Engineer: The target is the PDZ domain of human tight junction protein 1: SMKLVKFRKGDSVGLRLAGGNDVGIFVAGVLEDSPAAKEGLEEGDQILRVNNVDFTNIIREEAVLFLLDLPKGEEVTILAQK

The starting nanobody, numbered sequentially along its chain, is: QVQLVESGGGVVQPGRSLRLSCAASGFTFIIIIMGWYRQAPGKQRELVASISTSGGVTNYADSVKGRFTISRDNSKNTMYLQMNSLKPEDTAVYYCARRGVDRDDIGKTNYYWGQGTQVTVSS

The predicted pose of the binder on its target:
């Protein structure tokens, strides 16, 4: 099933990531009580898109840097699949 | 593999201009913040300028503000540094750079560097 999660970035997006390249990007952890956790993002979800960026064929380092570099306060929209 | 190739360096007189280019490949350029660094002999490598993914946010070292302009063309996977009003103090090897991350520590920054291009401003 699909999830569309929206929240404002704090000091971080509150996610650890796994995977990359051919296997996709997956949530390896969600910071407890973070906006991402509150909006329903869970360990094991595959991230398909963040804002307008396709995460289905991206390496983990690029995905991590993209999330780190989002400005604090920016709206983050994540399309994920359970 | 990440590749960063600088060009455009040279020897110029003070007050002149140079434009550096960095051709990037092996990664998704449009989602990565890019930067120019320089290293003068006997000194530590220092940030000169950085530019956001869209190019809308730039940062400059105080020593180059108003003289240098960083830009990027995401359609060409290329970053530029326009260097105006060059001074002898700008003499250095200039490096194109992007950040990397440690596998398990997303807060720790590593860098990918180009080979560098020499800029010499002789008085």
């Amino acid at each position: 099933s699909m999830k569309l999660v929206k929240f404002r970035k704090g000091d971080s997006v509150g996610l650890r990531l796994a995977g990359g390249n051919d296997v996709g990007i997956f949530v390896a952890g969600v910071l407890e009580d973070s906006p991402a956790a509150k909006e329903g993002l869970e360990e094991g979800d595959q991230i398909l898109r963040v804002n307008n960026v396709d995460f289905t064929n991206i390496i983990r380092e690029e995905a991590v840097l993209f999330l780190l570099d989002l400005p604090k306060g920016e709206e983050v929209t994540i399309l994920a699949q359970k | 593999q990440v590749q960063l190739v600088e060009s455009g360096g040279g020897v110029v007189q003070p007050g002149r201009s140079l434009r550096l280019s960095c051709a990037a490949s092996g990664f998704t350029f449009i989602i990565i913040i890019m930067g120019w660094y320089r290293q003068a002999p006997g000194k530590q490598r220092e940030l000169v300028a950085s530019i956001s993914t869209s190019g809308g946010v730039t940062n400059y070292a105080d020593s180059v503000k108003g003289r240098f302009t960083i830009s990027r063309d995401n359609s060409k996977n290329t970053m530029y540094l326009q260097m105006n009003s060059l001074k002898p103090e700008d003499t250095a090897v200039y490096y194109c750079a992007r950040r990397g991350v440690d596998r398990d520590d997303i807060g720790k920054t590593n860098y990918y560097w180009g080979q560098g291009t020499q800029v010499t401003v002789s008085s």

Analyst: All structures and binding outcomes here are computed predictions, with no measurements behind them.

Engineer: The first trial makes binder mutations T28W and I106V. In CDR1, T28 forms two hydrogen bonds with target E62; in CDR3, I106 grazes target R60 and V64. Is the change neutral for binding?

Analyst: No, it's predicted to be beneficial, and both mutations carry forward. W28 keeps the backbone hydrogen bond to E62 and rests against target V53 and I58, although binder I31 loses contact with target E62 and F66. V106 stays peripheral. The added hydrophobic contact may help, but the two mutations aren't separated here.

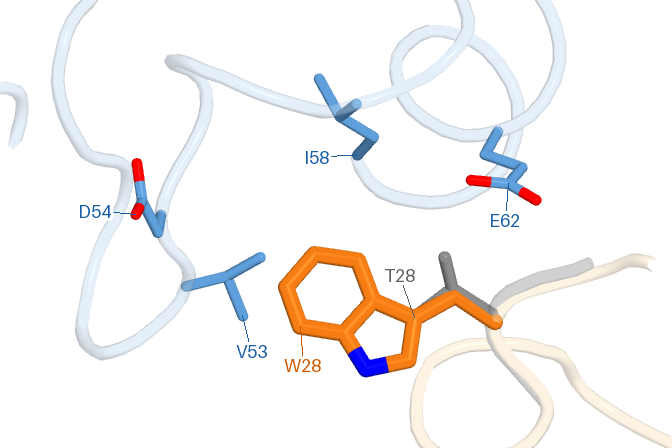
T28W beside target V53, D54, I58 and E62, with the old side chain gray, the new one orange and target residues blue. In every panel, a dashed line is a polar contact in that particular model; the text goes by what most predictions agree on, which may be fewer bonds.

Engineer: Next come I33K and N110F. Binder I33 lies against target D69, while N110 has no lasting contact. True or false: this variant would outperform the best design so far.

Analyst: True, by the predictions, so both are kept. K33 still touches D69, F110 brushes target E61, and binder R99 loses contact with target L65. Lysine plausibly suits an acidic neighbor, though no salt bridge appears and either mutation could be responsible.

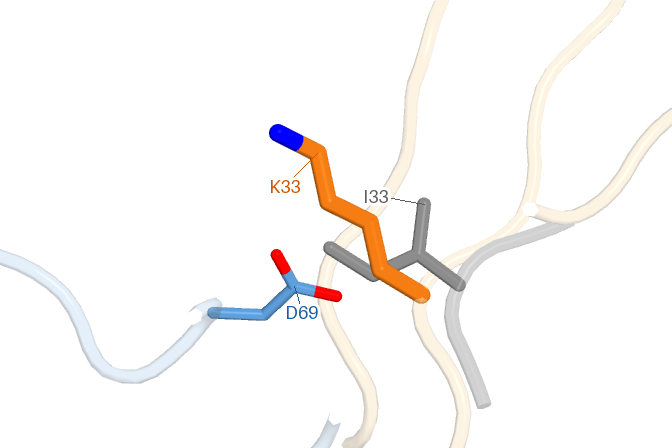
I33K beside target D69.

Engineer: W28L replaces the tryptophan touching target V53, I58 and E62. How does it stack up against the best design so far?

Analyst: Behind it in predicted binding. Leucine keeps the backbone hydrogen bond but loses both hydrophobic contacts, suggesting that reaching this patch takes a large side chain.

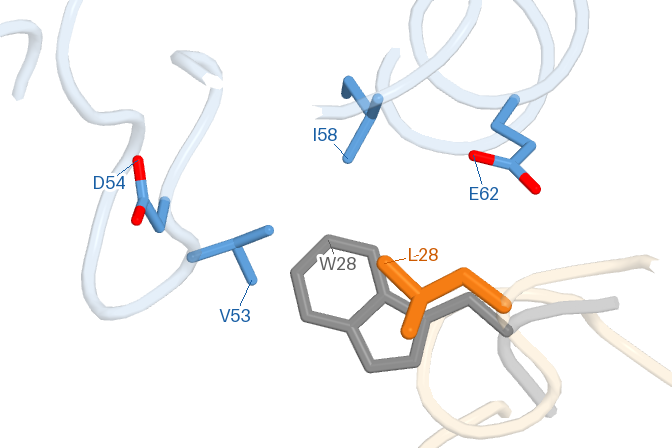
W28L near target V53, I58 and E62.

Engineer: G100A changes a CDR3 glycine that skims target E61 and L65. If built, would it beat the best design so far?

Analyst: Probably not; it's expected to fall short. Alanine makes the same faint contacts, while binder Y112 loses its hydrogen bond to E61. Even a methyl group may disturb the loop.

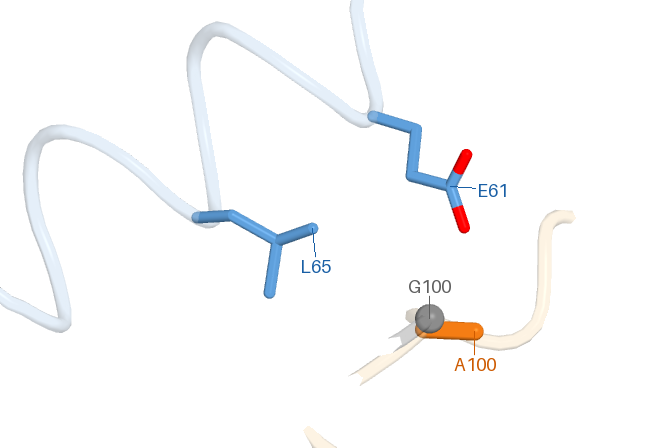
G100A near target E61 and L65.

Engineer: Now R99H with G100I, replacing that glycine and the arginine that forms a salt bridge with target D69. Stronger or weaker than the best design so far?

Analyst: Much weaker, as modelled. No reliable bound arrangement emerges, so there are no new contacts to interpret. Losing the bridge and crowding the loop could both contribute.

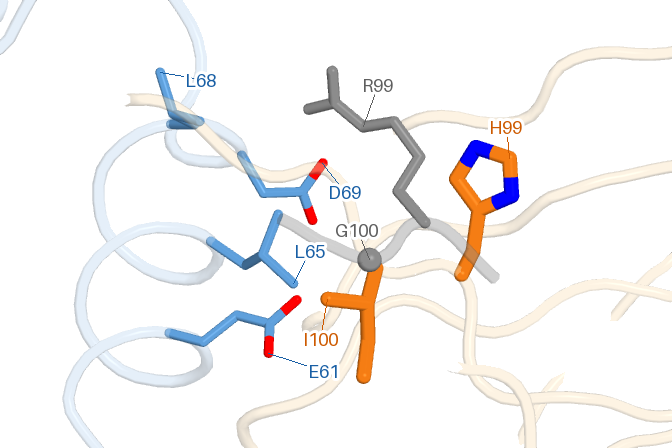
R99H and G100I with target E61, L65, L68 and D69.

Engineer: The next trial pairs R103K with V106T. Both original residues graze target R60, and V106 also brushes target V64. Is this change neutral?

Analyst: Yes, predicted binding is about the same, and the best design so far stands. K103 still grazes R60, while T106 makes no steady contact. These fringe contacts seem to matter little.

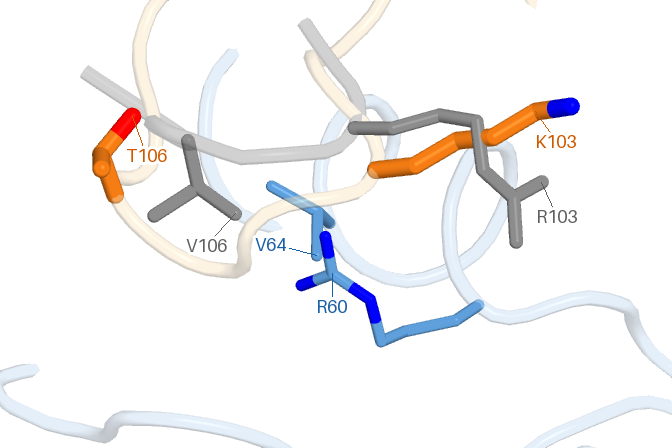
R103K and V106T near target R60 and V64.

Engineer: R99Y alone replaces the salt-bridge partner of target D69. True or false: it would outperform the best design so far.

Analyst: False, it's predicted to underperform by a wide margin, with no dependable placement on the target. Tyrosine is uncharged, which suggests that the charge pairing anchors the binder.

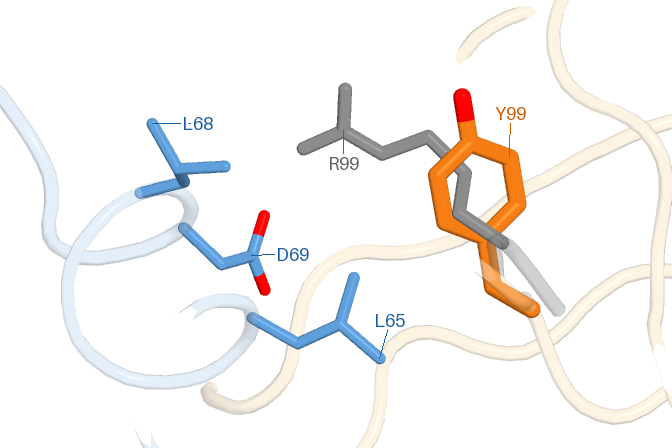
R99Y with target L65, L68 and D69.

Engineer: W28N with R99F changes that same arginine, plus the tryptophan touching target V53, I58 and E62. How does this compare with the best design so far?

Analyst: Far behind it in the predictions, again without a trustworthy complex. Phenylalanine cannot form a salt bridge, and small, polar asparagine probably suits the hydrophobic patch poorly.

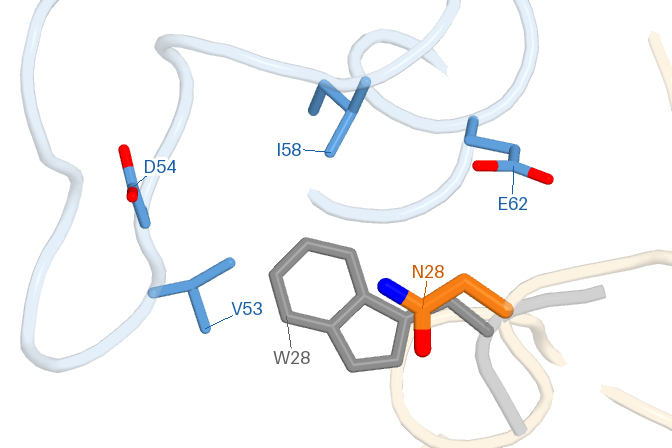
W28N with target V53, I58 and E62.

Engineer: Next are I31T and K33R. Binder I31 contacts target V53, I58, E62 and F66 in this comparison, and K33 touches target D69. Would the variant, if built, beat the best design so far?

Analyst: Probably not; it's expected to fall far short. R33 gains a salt bridge to D69 and binder T53 now meets F66, but T31 keeps only its F66 contact. The lost hydrophobic packing may outweigh those gains.

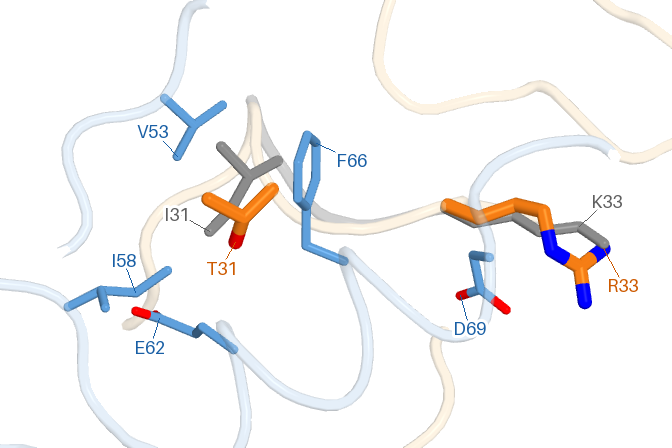
I31T and K33R with target V53, I58, E62, F66 and D69.

Engineer: In the binder's CDR2, T53Y and V57Y replace two residues with no lasting target contact. Is that stronger or weaker than the best design so far?

Analyst: Much stronger, as modelled, and both carry forward. Y53 lies against target F66 and L70 and hydrogen-bonds to target E74. Y57 meets target P71, and binder R99 adds contact with target L68. The larger rings probably extend the interface, though their separate shares are unknown.

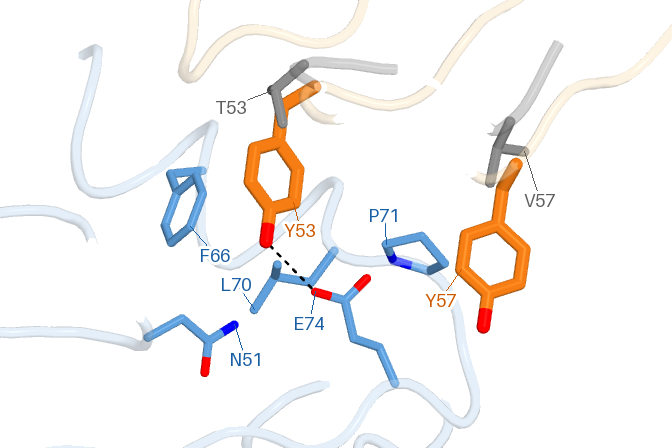
T53Y and V57Y beside target F66, L70, P71 and E74.

Engineer: Then Y57N and V101L. Binder Y57 rests on target P71, while V101 touches target E61, V64 and L65, with a backbone hydrogen bond to E61. Is this neutral for binding?

Analyst: Yes, it's computed to be about neutral, and neither is kept. N57 still touches P71, and L101 retains everything except L65. Binder I32 also loses L65, while I31 gains target E62. Position 57 may not need a ring, though opposing effects could cancel.

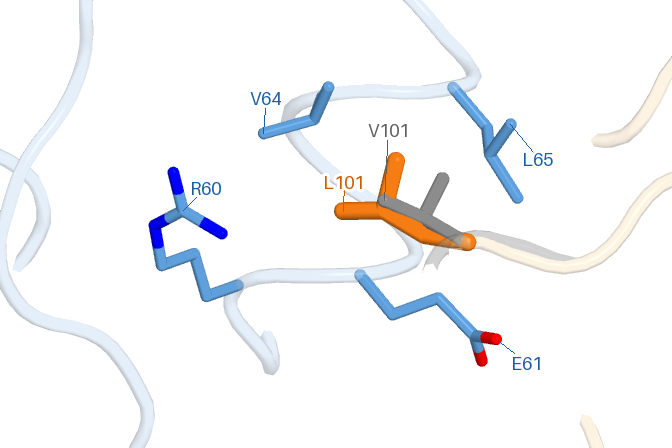
V101L near target R60, E61, V64 and L65.

Engineer: I31P replaces the isoleucine nestled against target V53, I58 and F66. True or false: it would outperform the best design so far.

Analyst: False, predicted binding is far worse. P31 keeps only target V53, and the binder shifts. Its I30 takes over the patch, and W28 loses its packing and backbone hydrogen bond. Proline's constrained backbone probably reshapes CDR1.

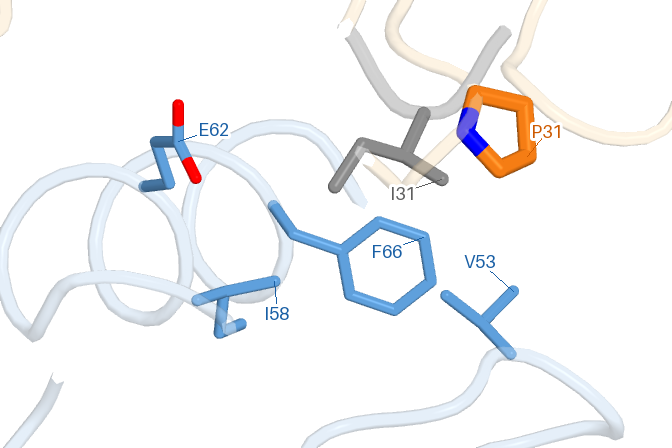
I31P with target V53, I58, E62 and F66.

Engineer: I30S changes a binder residue that has no steady contact in the best design so far. How does it stack up?

Analyst: Ahead in predicted binding, so it's kept. Serine makes no steady contact either, so the contacts don't explain the gain.

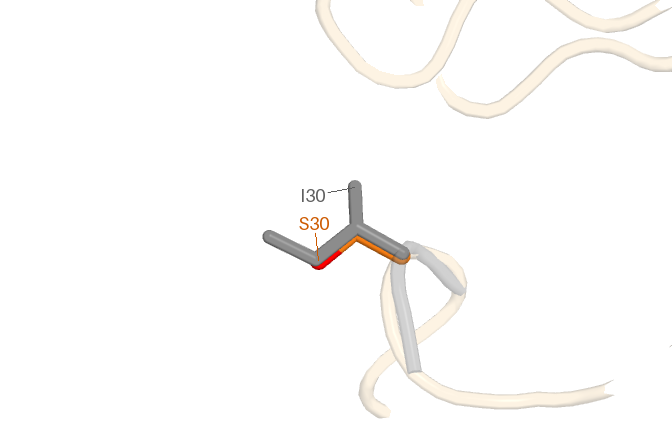
I30S, with no target residue close enough to be drawn.

Engineer: Now Y53E and V101K. Binder Y53 engages target F66, L70 and E74, while V101 engages target E61, V64 and L65. If built, would this beat the best design so far?

Analyst: Probably not; it's expected to do far worse. E53 keeps only F66. K101 retains the backbone hydrogen bond but trades packing against E61 for target L68. Losing the ring and placing a negative charge near E74 may hurt, though the lysine could contribute too.

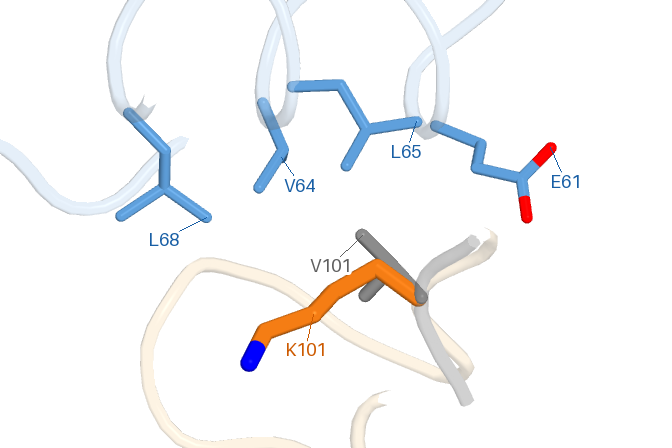
V101K beside target E61, V64, L65 and L68.

Engineer: G100S replaces the glycine lightly touching target E61 and L65. Stronger or weaker than the best design so far?

Analyst: Weaker, as computed. Serine hydrogen-bonds to E61, but binder Y112 loses its own bond there, just as with alanine. The loop probably benefits from glycine's small size or backbone freedom.

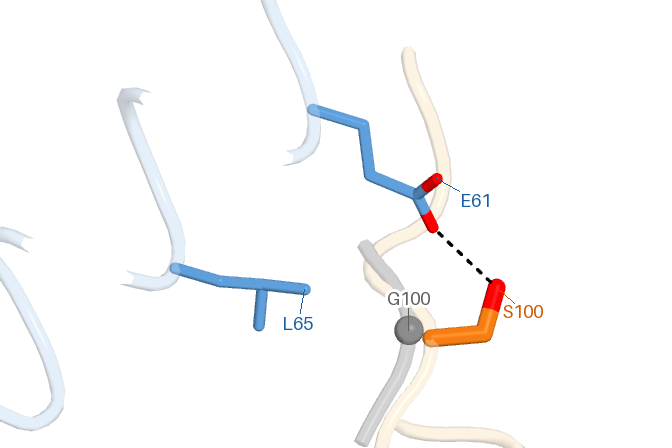
G100S near target E61 and L65.

Engineer: Y53L and Y112D replace two binder tyrosines, the first contacting target F66, L70 and E74, the second hydrogen-bonding to target E61. Is that a neutral change?

Analyst: No, it's predicted to be very detrimental. L53 touches target F66 and D69 but loses L70 and E74, and binder I32 loses target E62. D112 puts a negative charge beside E61. Repulsion and the missing hydrogen bonds could both matter.

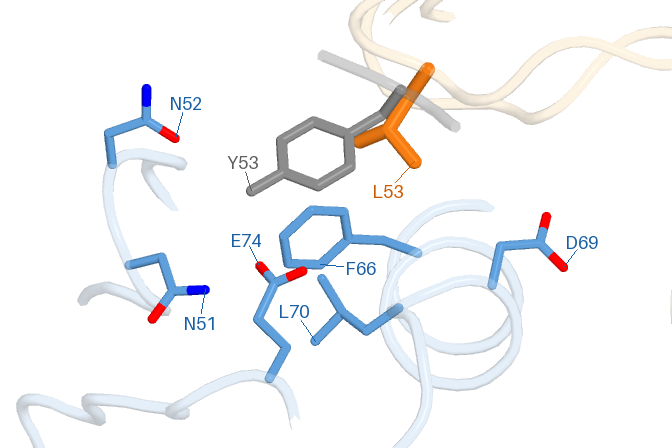
Y53L with target F66, D69, L70 and E74.

Engineer: Which design ranks highest overall?

Analyst: The one carrying T28W, I30S, I33K, T53Y, V57Y, I106V and N110F. Its interface is confidently modelled, and its predicted binding is far better than the starting design's: QVQLVESGGGVVQPGRSLRLSCAASGFWFSIIKMGWYRQAPGKQRELVASISYSGGYTNYADSVKGRFTISRDNSKNTMYLQMNSLKPEDTAVYYCARRGVDRDDVGKTFYYWGQGTQVTVSS

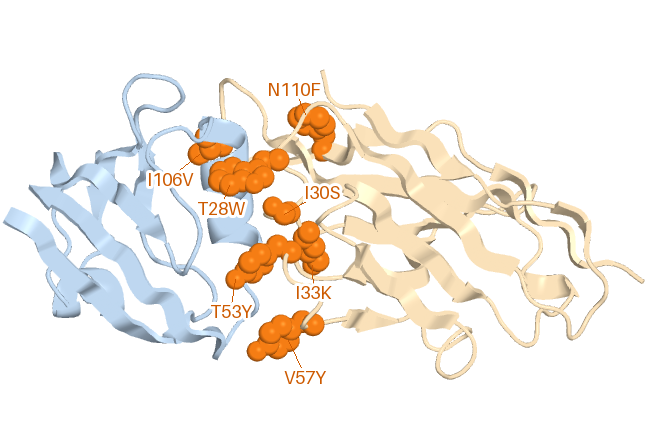
The final complex, with the target pale blue, the binder pale orange and side chains that differ from the start as orange spheres.

Engineer: What does this target want from a binder?

Analyst: The predictions favor covering its hydrophobic patches while pairing with its acidic residues. In CDR1, that means bulky W28 and hydrophobic I31 over target V53 and I58, with I32 against target E62 and L65, and K33 beside target D69. In CDR2, tyrosine at 53 offers a ring for target F66 and L70 and a hydroxyl for target E74. In CDR3, positively charged R98 and R99 pair with E61 and D69 on the target's helix, while V101 covers target V64 and L65, and Y112 hydrogen-bonds to E61.

Binder positions 57, 103 and 106 appear more tolerant, and serine is favored over isoleucine at 30. The predictions argue against replacing R99, adding a side chain at 100, shrinking W28 or putting proline at 31. Less certainly, since those mutations come in pairs, they also disfavor acidic residues at binder positions 53 and 112.